The target is a DUF4911 domain-containing protein from Synergistales. Its site is a largely hydrophobic surface formed by the N-terminal segment, one face of a helix and a loop near the C terminus, with charged residues at the rim.

Target sequence: MGKMLQRDDLMMLPKKGFCKLLLSVPEPEIFYLSAIIDGYDNLGYIRKEDAPQDHVWVYFPLDMVSDVYEVLTLLKSEIDDLETVGELILMEE

The binder is a nanobody (VHH), starting from this sequence: QWQLVESGGGLVQAGGSLRLSCTASGFTFSAHLMGWYRQTAGNEREWVAFIFESGSKLYADSVKGRFTISRDNAKNTVYLQMNSLKPEDTAVYYCAAWRFDPREPSVYWGQGTPVTVSS

Modelled complex:
């Protein structure tokens, strides 16, 4: 049987690998989102690329995934309709 | 309720092969990073391999080229094909499923399947 995660179990992720995650966010809020993410040292960065309207990609190291999710949770109180979309995607090194 | 069940462990001679399986139930498989860890007596669990829903894979340097992780989403099953086994691969192997939910991040572990590689 599986068991519930402890914080220390989340820290067992490898310090290897870079990821991206699609975010749903209104177009007018993208600049603010990007500025906040860039303000955290070594957290990640935002890119539009091929994302649909009202979406962007956030890129970050695999071992930062918990921190990224925490920041996004805090930002939901400031950015209406901010949501994560789909699966975490591994980028090749 | 979420469950992970590993199978396929056992005793094998060095140079041999084993295939581990991990079957998941009680959750939507597509939203999870799946992986294998292993643990030797007196040590912490160490990661071995991860597989994403997309099929992208990540391996620890100590197993790269010898182990292959794969998944069959129709069967909610992740596999670890272990070739060219060495005595240092002896460990209890655990399957893990990581859920990255902003409000409830979680990882689920199986009970483990022991692997012994004799020289």
């Amino acid at each position: 049987m599986g068991k519930m995660l402890q914080r220390d179990d989340l820290m067992m992720l490898p310090k290897k690998g870079f990821c991206k995650l699609l975010l749903s966010v209104p177009e007018p809020e993208i600049f603010y989102l990007s500025a906040i993410i860039d303000g955290y040292d070594n957290l990640g960065y935002i890119r539009k690329e091929d994302a649909p309207q009202d979406h962007v990609w956030v890129y970050f190291p695999l071992d930062m995934v918990s921190d990224v999710y925490e920041v996004l949770t805090l930002l939901k109180s400031e950015i209406d309709d901010l949501e994560t979309v789909g699966e975490l995607i591994l980028m090749e090194e | 309720q979420w469950q992970l069940v590993e199978s396929g462990g056992g005793l094998v001679q060095a140079g041999g092969s084993l295939r581990l399986s991990c079957t998941a139930s009680g959750f939507t498989f597509s939203a999870h990073l799946m992986g294998w860890y292993r643990q030797t007596a007196g040590n912490e669990r160490e990661w071995v391999a991860f597989i994403f829903e997309s099929g992208s894979k990540l391996y620890a340097d100590s197993v790269k080229g010898r182990f292959t992780i794969s998944r069959d989403n129709a069967k909610n099953t992740v596999y670890l094909q272990m070739n060219s086994l060495k005595p240092e691969d002896t460990a209890v192997y655990y399957c893990a499923a990581w859920r990255f939910d902003p409000r409830e991040p979680s990882v689920y572990w199986g009970q483990g399947t022991p692997v012994t590689v004799s020289s």

Every structure here is predicted, and every verdict on binding is computed from the modelled interface rather than measured. Numbering is sequential along each chain, with no antibody scheme, and substitutions are always in the binder.

The first step is p.Tyr59Phe in CDR2, where the tyrosine makes a backbone hydrogen bond to target Lys16. The variant is predicted to bind worse, so the start remains the running best. No reliable pose emerges, and a backbone bond does not explain why the hydroxyl should matter.

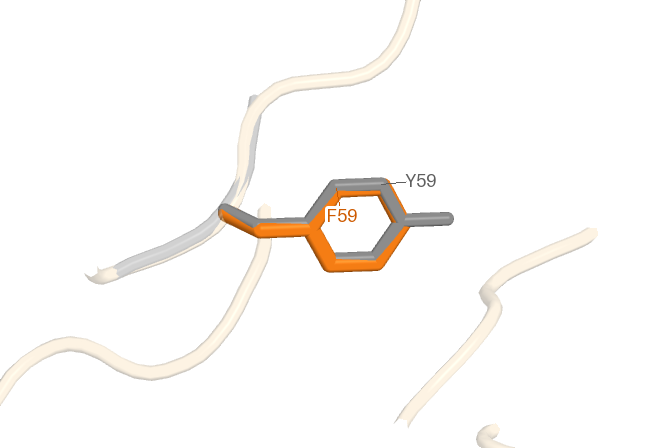
p.Tyr59Phe on the earlier pose, with the old side chain gray and the new one orange; target residues, blue in close-ups, are too distant to draw here. The close-ups each come from a single predicted structure, whose polar contacts are dashed; the text goes by what most predictions agree on, which may be fewer bonds.

Next, p.Leu33Ile in CDR1 comes with p.Phe100Tyr in CDR3. Leu33 grazes target Leu13 and Leu62, while Phe100 sits among target Leu13, Val65, Tyr69 and Leu88, with a backbone hydrogen bond to Tyr69. Predicted affinity decreases, and both are dropped. The binder cannot be placed with confidence. A hydroxyl may be costly in that greasy pocket, though the branched isoleucine could also contribute.

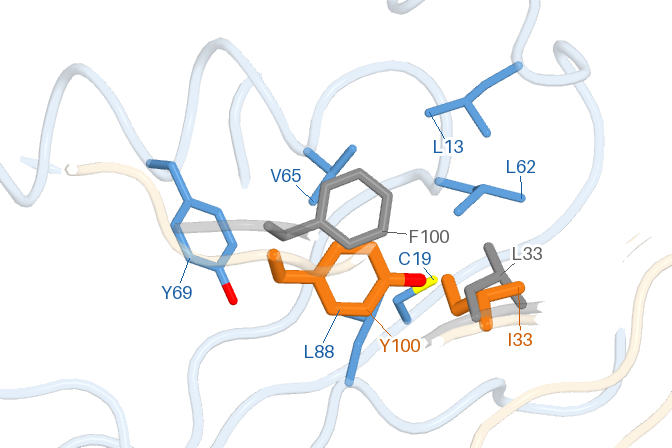
p.Phe100Tyr and p.Leu33Ile on the earlier pose, with target Leu13, Leu62, Val65, Tyr69 and Leu88.

The third step pairs p.Ser30Thr, at a CDR1 position with no steady contact, with p.Phe50Asp in CDR2, where the ring lies against target Leu13 and Pro14. The modelled interaction gets weaker, and neither is kept. The pose is uncertain, but a carboxylate facing nonpolar residues is the likelier culprit.

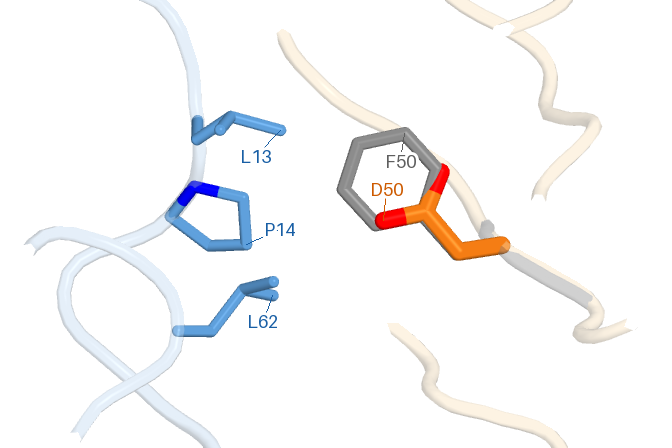
p.Phe50Asp on the earlier pose, with target Leu13, Pro14 and Leu62.

In CDR3, p.Pro102Leu replaces a proline resting on target Tyr69. The variant is predicted to bind far better and becomes the running best. Leucine keeps that contact and reaches target Leu72 and Thr84, plausibly covering more nonpolar surface. Elsewhere, binder Ser54 gains a backbone hydrogen bond to target Glu87, and Trp98 and Phe100 pick up target Leu5, while Phe100 leaves target Leu13 and Pro105 leaves target Leu10.

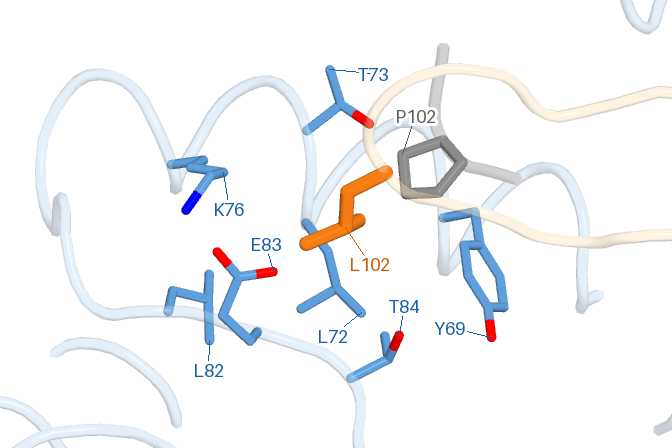
p.Pro102Leu, with target Tyr69, Leu72, Thr73 and Thr84.

Step five combines p.Ala31Leu in CDR1 with p.Leu102Pro. Ala31 has no steady partner, whereas Leu102 touches target Tyr69, Leu72 and Thr84. Predicted affinity decreases sharply, and the running best stands. There is no dependable pose; the loss of Leu102's reach probably matters in this background.

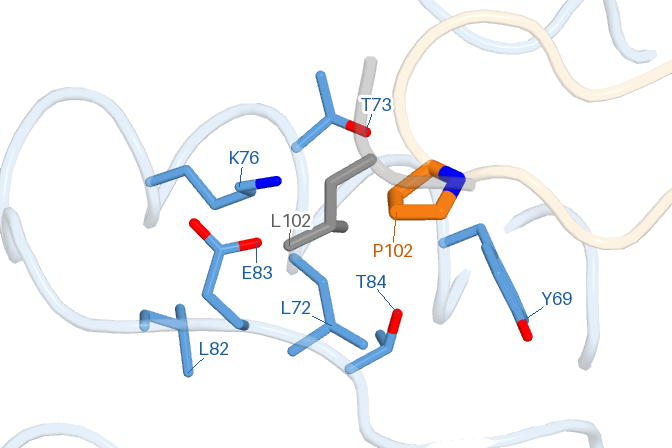
p.Leu102Pro, with target Tyr69, Leu72 and Thr84.

Then come p.Ser54Asp in CDR2 and p.Glu104Asp in CDR3. Ser54 has its backbone bond to target Glu87, and Glu104 only brushes target Met4. The modelled interaction gets much weaker, and the pair is discarded. No convincing pose is found. Repulsion between Asp54 and target Glu87 is a reasonable guess, although the substitutions are not separated.

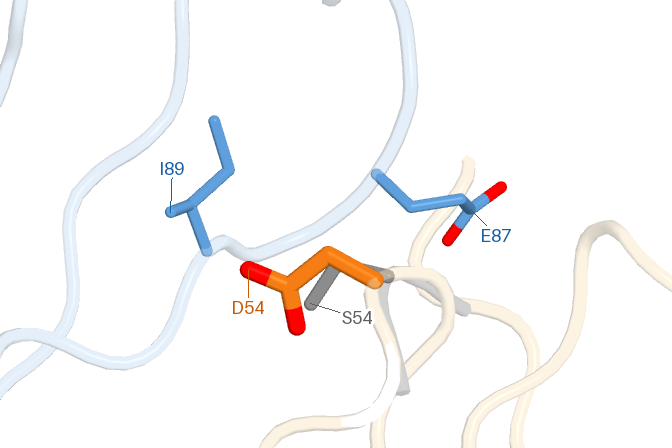
p.Ser54Asp, with target Glu87 and Ile89.

Step seven makes p.Glu53Thr and p.Lys57Thr in CDR2. Glu53 lies against target Glu87, acid beside acid, and Lys57 just reaches target Leu90. Predicted affinity increases, and both enter the running best. Thr53 still touches target Glu87, now without the charge, and Thr57 stays marginal. Binder Phe100 regains target Leu13, while Ser54 loses its hydrogen bond and Pro105 its contact with target Met4. Relief of repulsion is the natural reading, but neither substitution is tested alone.

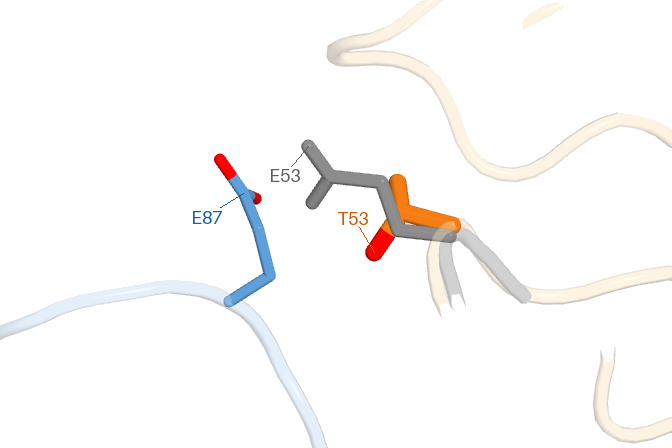
p.Glu53Thr beside target Glu87.

Now p.Ala31Leu is made by itself, at an alanine that skims target Glu87. Predicted affinity is essentially unchanged, so the running best keeps alanine. Leucine makes the same glancing contact and apparently adds little. Binder Arg103 is no longer close to target Lys76, with no evident benefit.

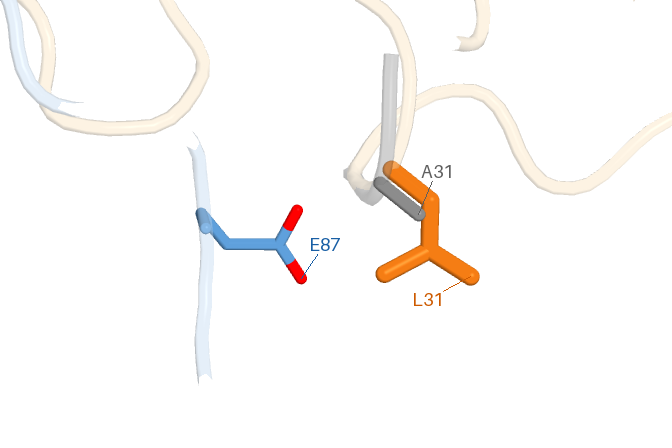
p.Ala31Leu beside target Glu87.

The ninth step joins p.Phe50Thr with p.Asp101Thr in CDR3. Phe50 now covers target Leu13, Pro14 and Leu62, and Asp101 lightly touches target Tyr69. The variant is predicted to bind far worse and is set aside. Its pose is unresolved. Threonine probably cannot fill the ring's space, consistent with the Asp50 variant, though each carries a second change.

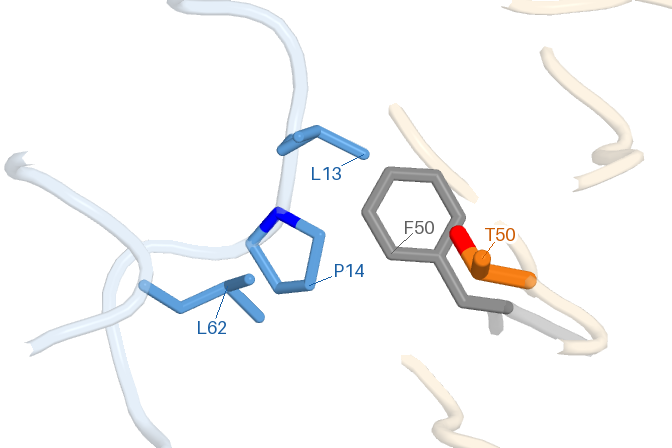
p.Phe50Thr, with target Leu13, Pro14 and Leu62.

In CDR2, p.Phe52Ile replaces a ring lodged among target Cys19, Leu62, Leu88 and Leu90. The modelled interaction gets much weaker, so Phe52 stays. Isoleucine touches only target Ile89 and Leu90. Hydrophobicity alone seems insufficient: this pocket appears to need the ring's length and flat face.

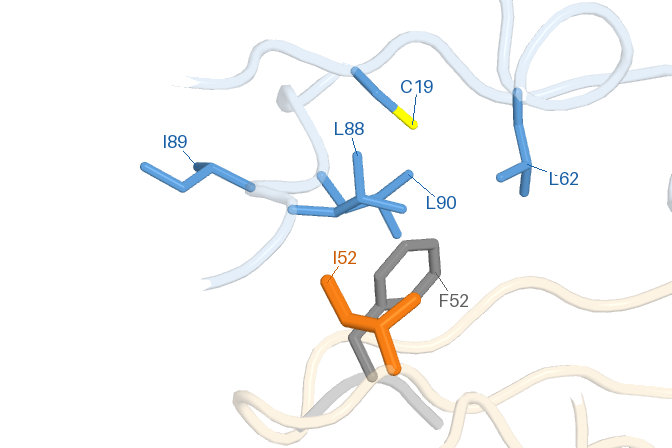
p.Phe52Ile, with target Cys19, Leu62, Leu88, Ile89 and Leu90.

Step eleven applies p.Ala31Leu and p.Leu102Pro to the running best. Ala31 skims target Glu87; Leu102 lies against target Tyr69, Leu72 and Thr84 and has a backbone hydrogen bond to target Thr73. The variant is predicted to bind better, and both substitutions are carried forward. Pro102 keeps only target Tyr69, and Leu31 remains peripheral. Binder Thr53 leaves target Glu87, and Arg103 loses both its proximity to target Lys76 and a salt bridge with target Glu83. These contacts do not explain the gain. The same pair fares badly in step five, before Thr53 and Thr57 are present, so its effect seems to depend on CDR2.

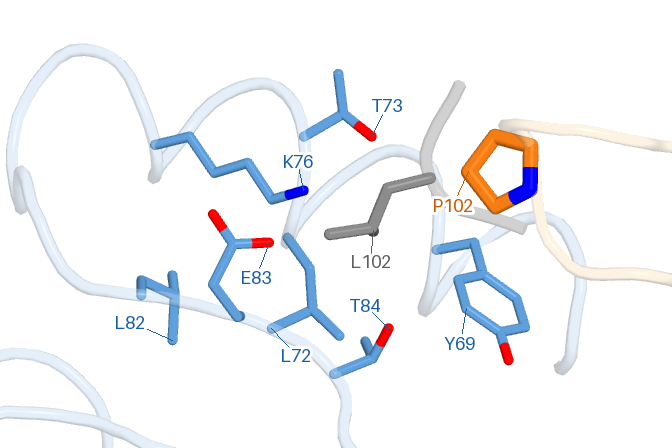
p.Leu102Pro, with target Tyr69, Leu72, Thr73, Lys76, Glu83 and Thr84.

With p.Asp101Phe, a large ring replaces an aspartate that grazes target Tyr69 and Thr84. Predicted affinity decreases steeply, and Asp101 is retained. The ring reaches target Leu21, Val65, Tyr69, Thr84 and Glu87, and binder Pro105 meets Tyr69 too. However, binder Phe100 and Pro102 lose that tyrosine, and Phe52 loses target Leu62. The newcomer apparently displaces better packing than it supplies.

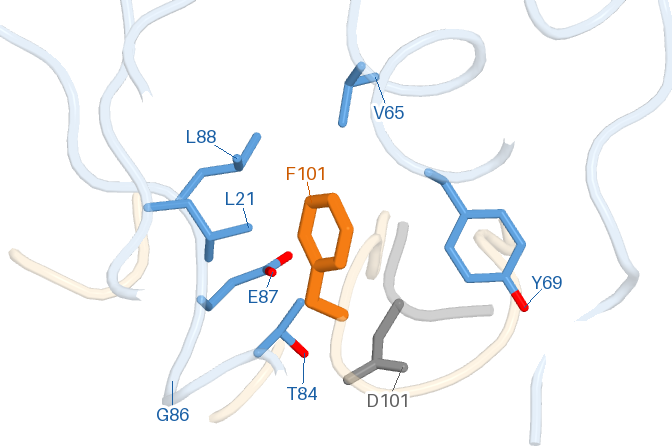
p.Asp101Phe, with target Leu21, Val65, Tyr69, Thr84 and Glu87.

Step thirteen makes p.Trp98Tyr and p.Val107Leu in CDR3. Trp98 spans target Leu5, Asp9, Met12 and Leu13, and Val107 shares the first two. The variant is predicted to bind much worse, and neither is adopted. Without a trustworthy pose, one can only suppose that the smaller ring, the longer aliphatic chain or both spoil a close fit.

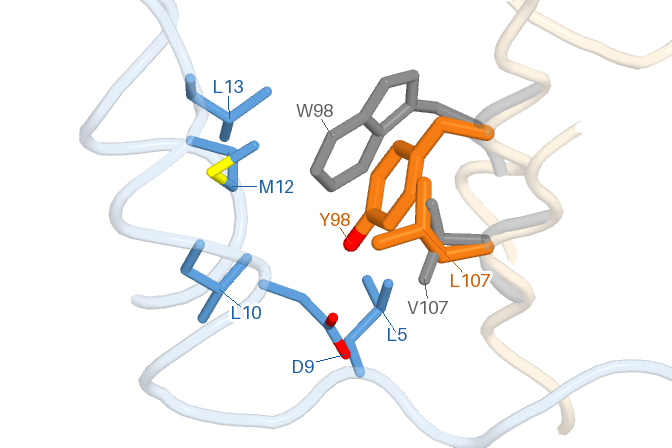
p.Trp98Tyr and p.Val107Leu on the earlier pose, with target Leu5, Asp9, Met12 and Leu13.

Next are p.Tyr59Ala and, in CDR3, p.Tyr108Phe. Tyr59 has its backbone bond to target Lys16, while Tyr108 rests on target Gly2 and hydrogen-bonds to its backbone. The modelled interaction gets far weaker, and both tyrosines stay. The pose is uncertain. Phenylalanine cannot make the bond to Gly2, but position 59 is sensitive by itself, so either change could be responsible.

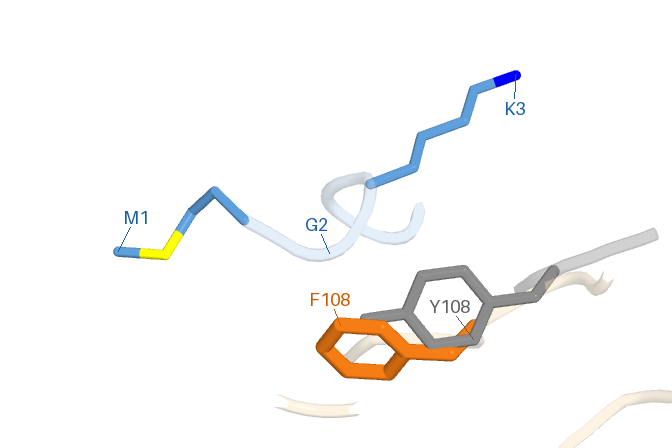
p.Tyr108Phe, with target Met1, Gly2 and Lys3.

In CDR2, p.Leu58Asn alters a leucine lying along target Lys16 and Gly17. Predicted affinity decreases greatly, leaving the running best unchanged. The binder finds no reliable placement. Asparagine is similar in size but polar, so it probably suits the lysine's aliphatic stem poorly.

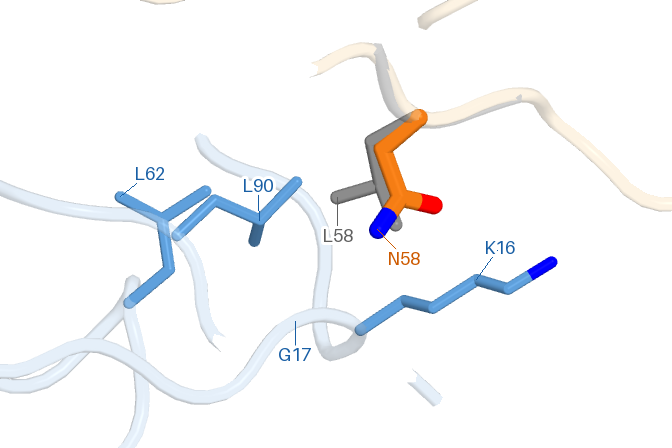
p.Leu58Asn on the earlier pose, with target Lys16, Gly17, Leu62 and Leu90.

Step sixteen couples p.Asp101Met with p.Pro102Tyr. Asp101 brushes target Tyr69 and Thr84, and Pro102 sits on that same tyrosine. The variant is predicted to bind far worse and is dropped. Met101 scarcely reaches target Tyr69, while Tyr102 lies instead against target Leu72, Thr73, Lys76 and Thr84. Every variant replacing Asp101 fares badly, hinting that it helps shape the loop, though the bulk of Tyr102 may also count.

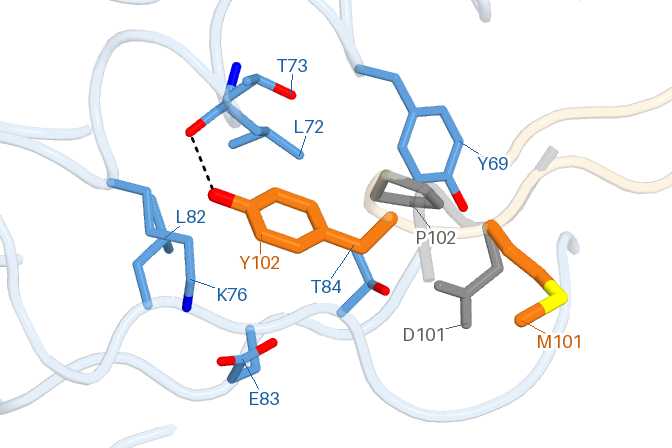
p.Pro102Tyr and p.Asp101Met, with the old binder laid onto the new pose, near target Tyr69, Leu72, Thr73, Lys76 and Thr84.

The best design overall comes from step eleven. It differs from the start by p.Ala31Leu, p.Glu53Thr and p.Lys57Thr, has a confidently modelled interface, and is predicted to bind far better.

Its sequence: QWQLVESGGGLVQAGGSLRLSCTASGFTFSLHLMGWYRQTAGNEREWVAFIFTSGSTLYADSVKGRFTISRDNAKNTVYLQMNSLKPEDTAVYYCAAWRFDPREPSVYWGQGTPVTVSS

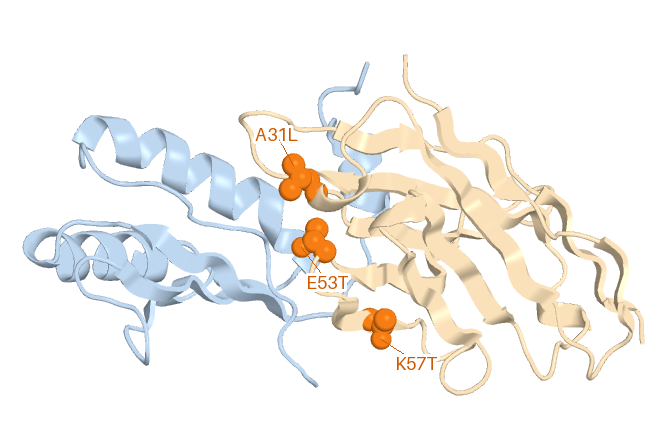
The whole final complex, target pale blue and binder pale orange, with side chains that differ from the start as orange spheres.

Against this target, the predictions favor an aromatic core on the binder: Phe50 over target Leu13 and Pro14, Phe52 among target Cys19, Leu62, Leu88 and Leu90, Trp98 along the N-terminal segment, and Phe100 against target Val65, Tyr69 and Leu88. Of these, only Phe52 is tested alone. Around the core they favor nonpolar Leu58, tyrosines at 59 and 108, and compact Val107. The framework contributes untested contacts, with Tyr37, Arg45 and Trp109 surrounding target Met12, Trp47 on target Pro14, and Asp61 pairing with target Lys16.

Near target Glu87, which forms a salt bridge with binder Arg99, the predictions lean toward neutral residues at binder positions 53 and 54. Position 102 takes leucine or proline depending on the background, so it needs rechecking after other changes. The things to avoid are acids facing target Glu87, smaller or more polar side chains on the hydrophobic patches, and replacement of binder Asp101, even by a residue that makes more contacts.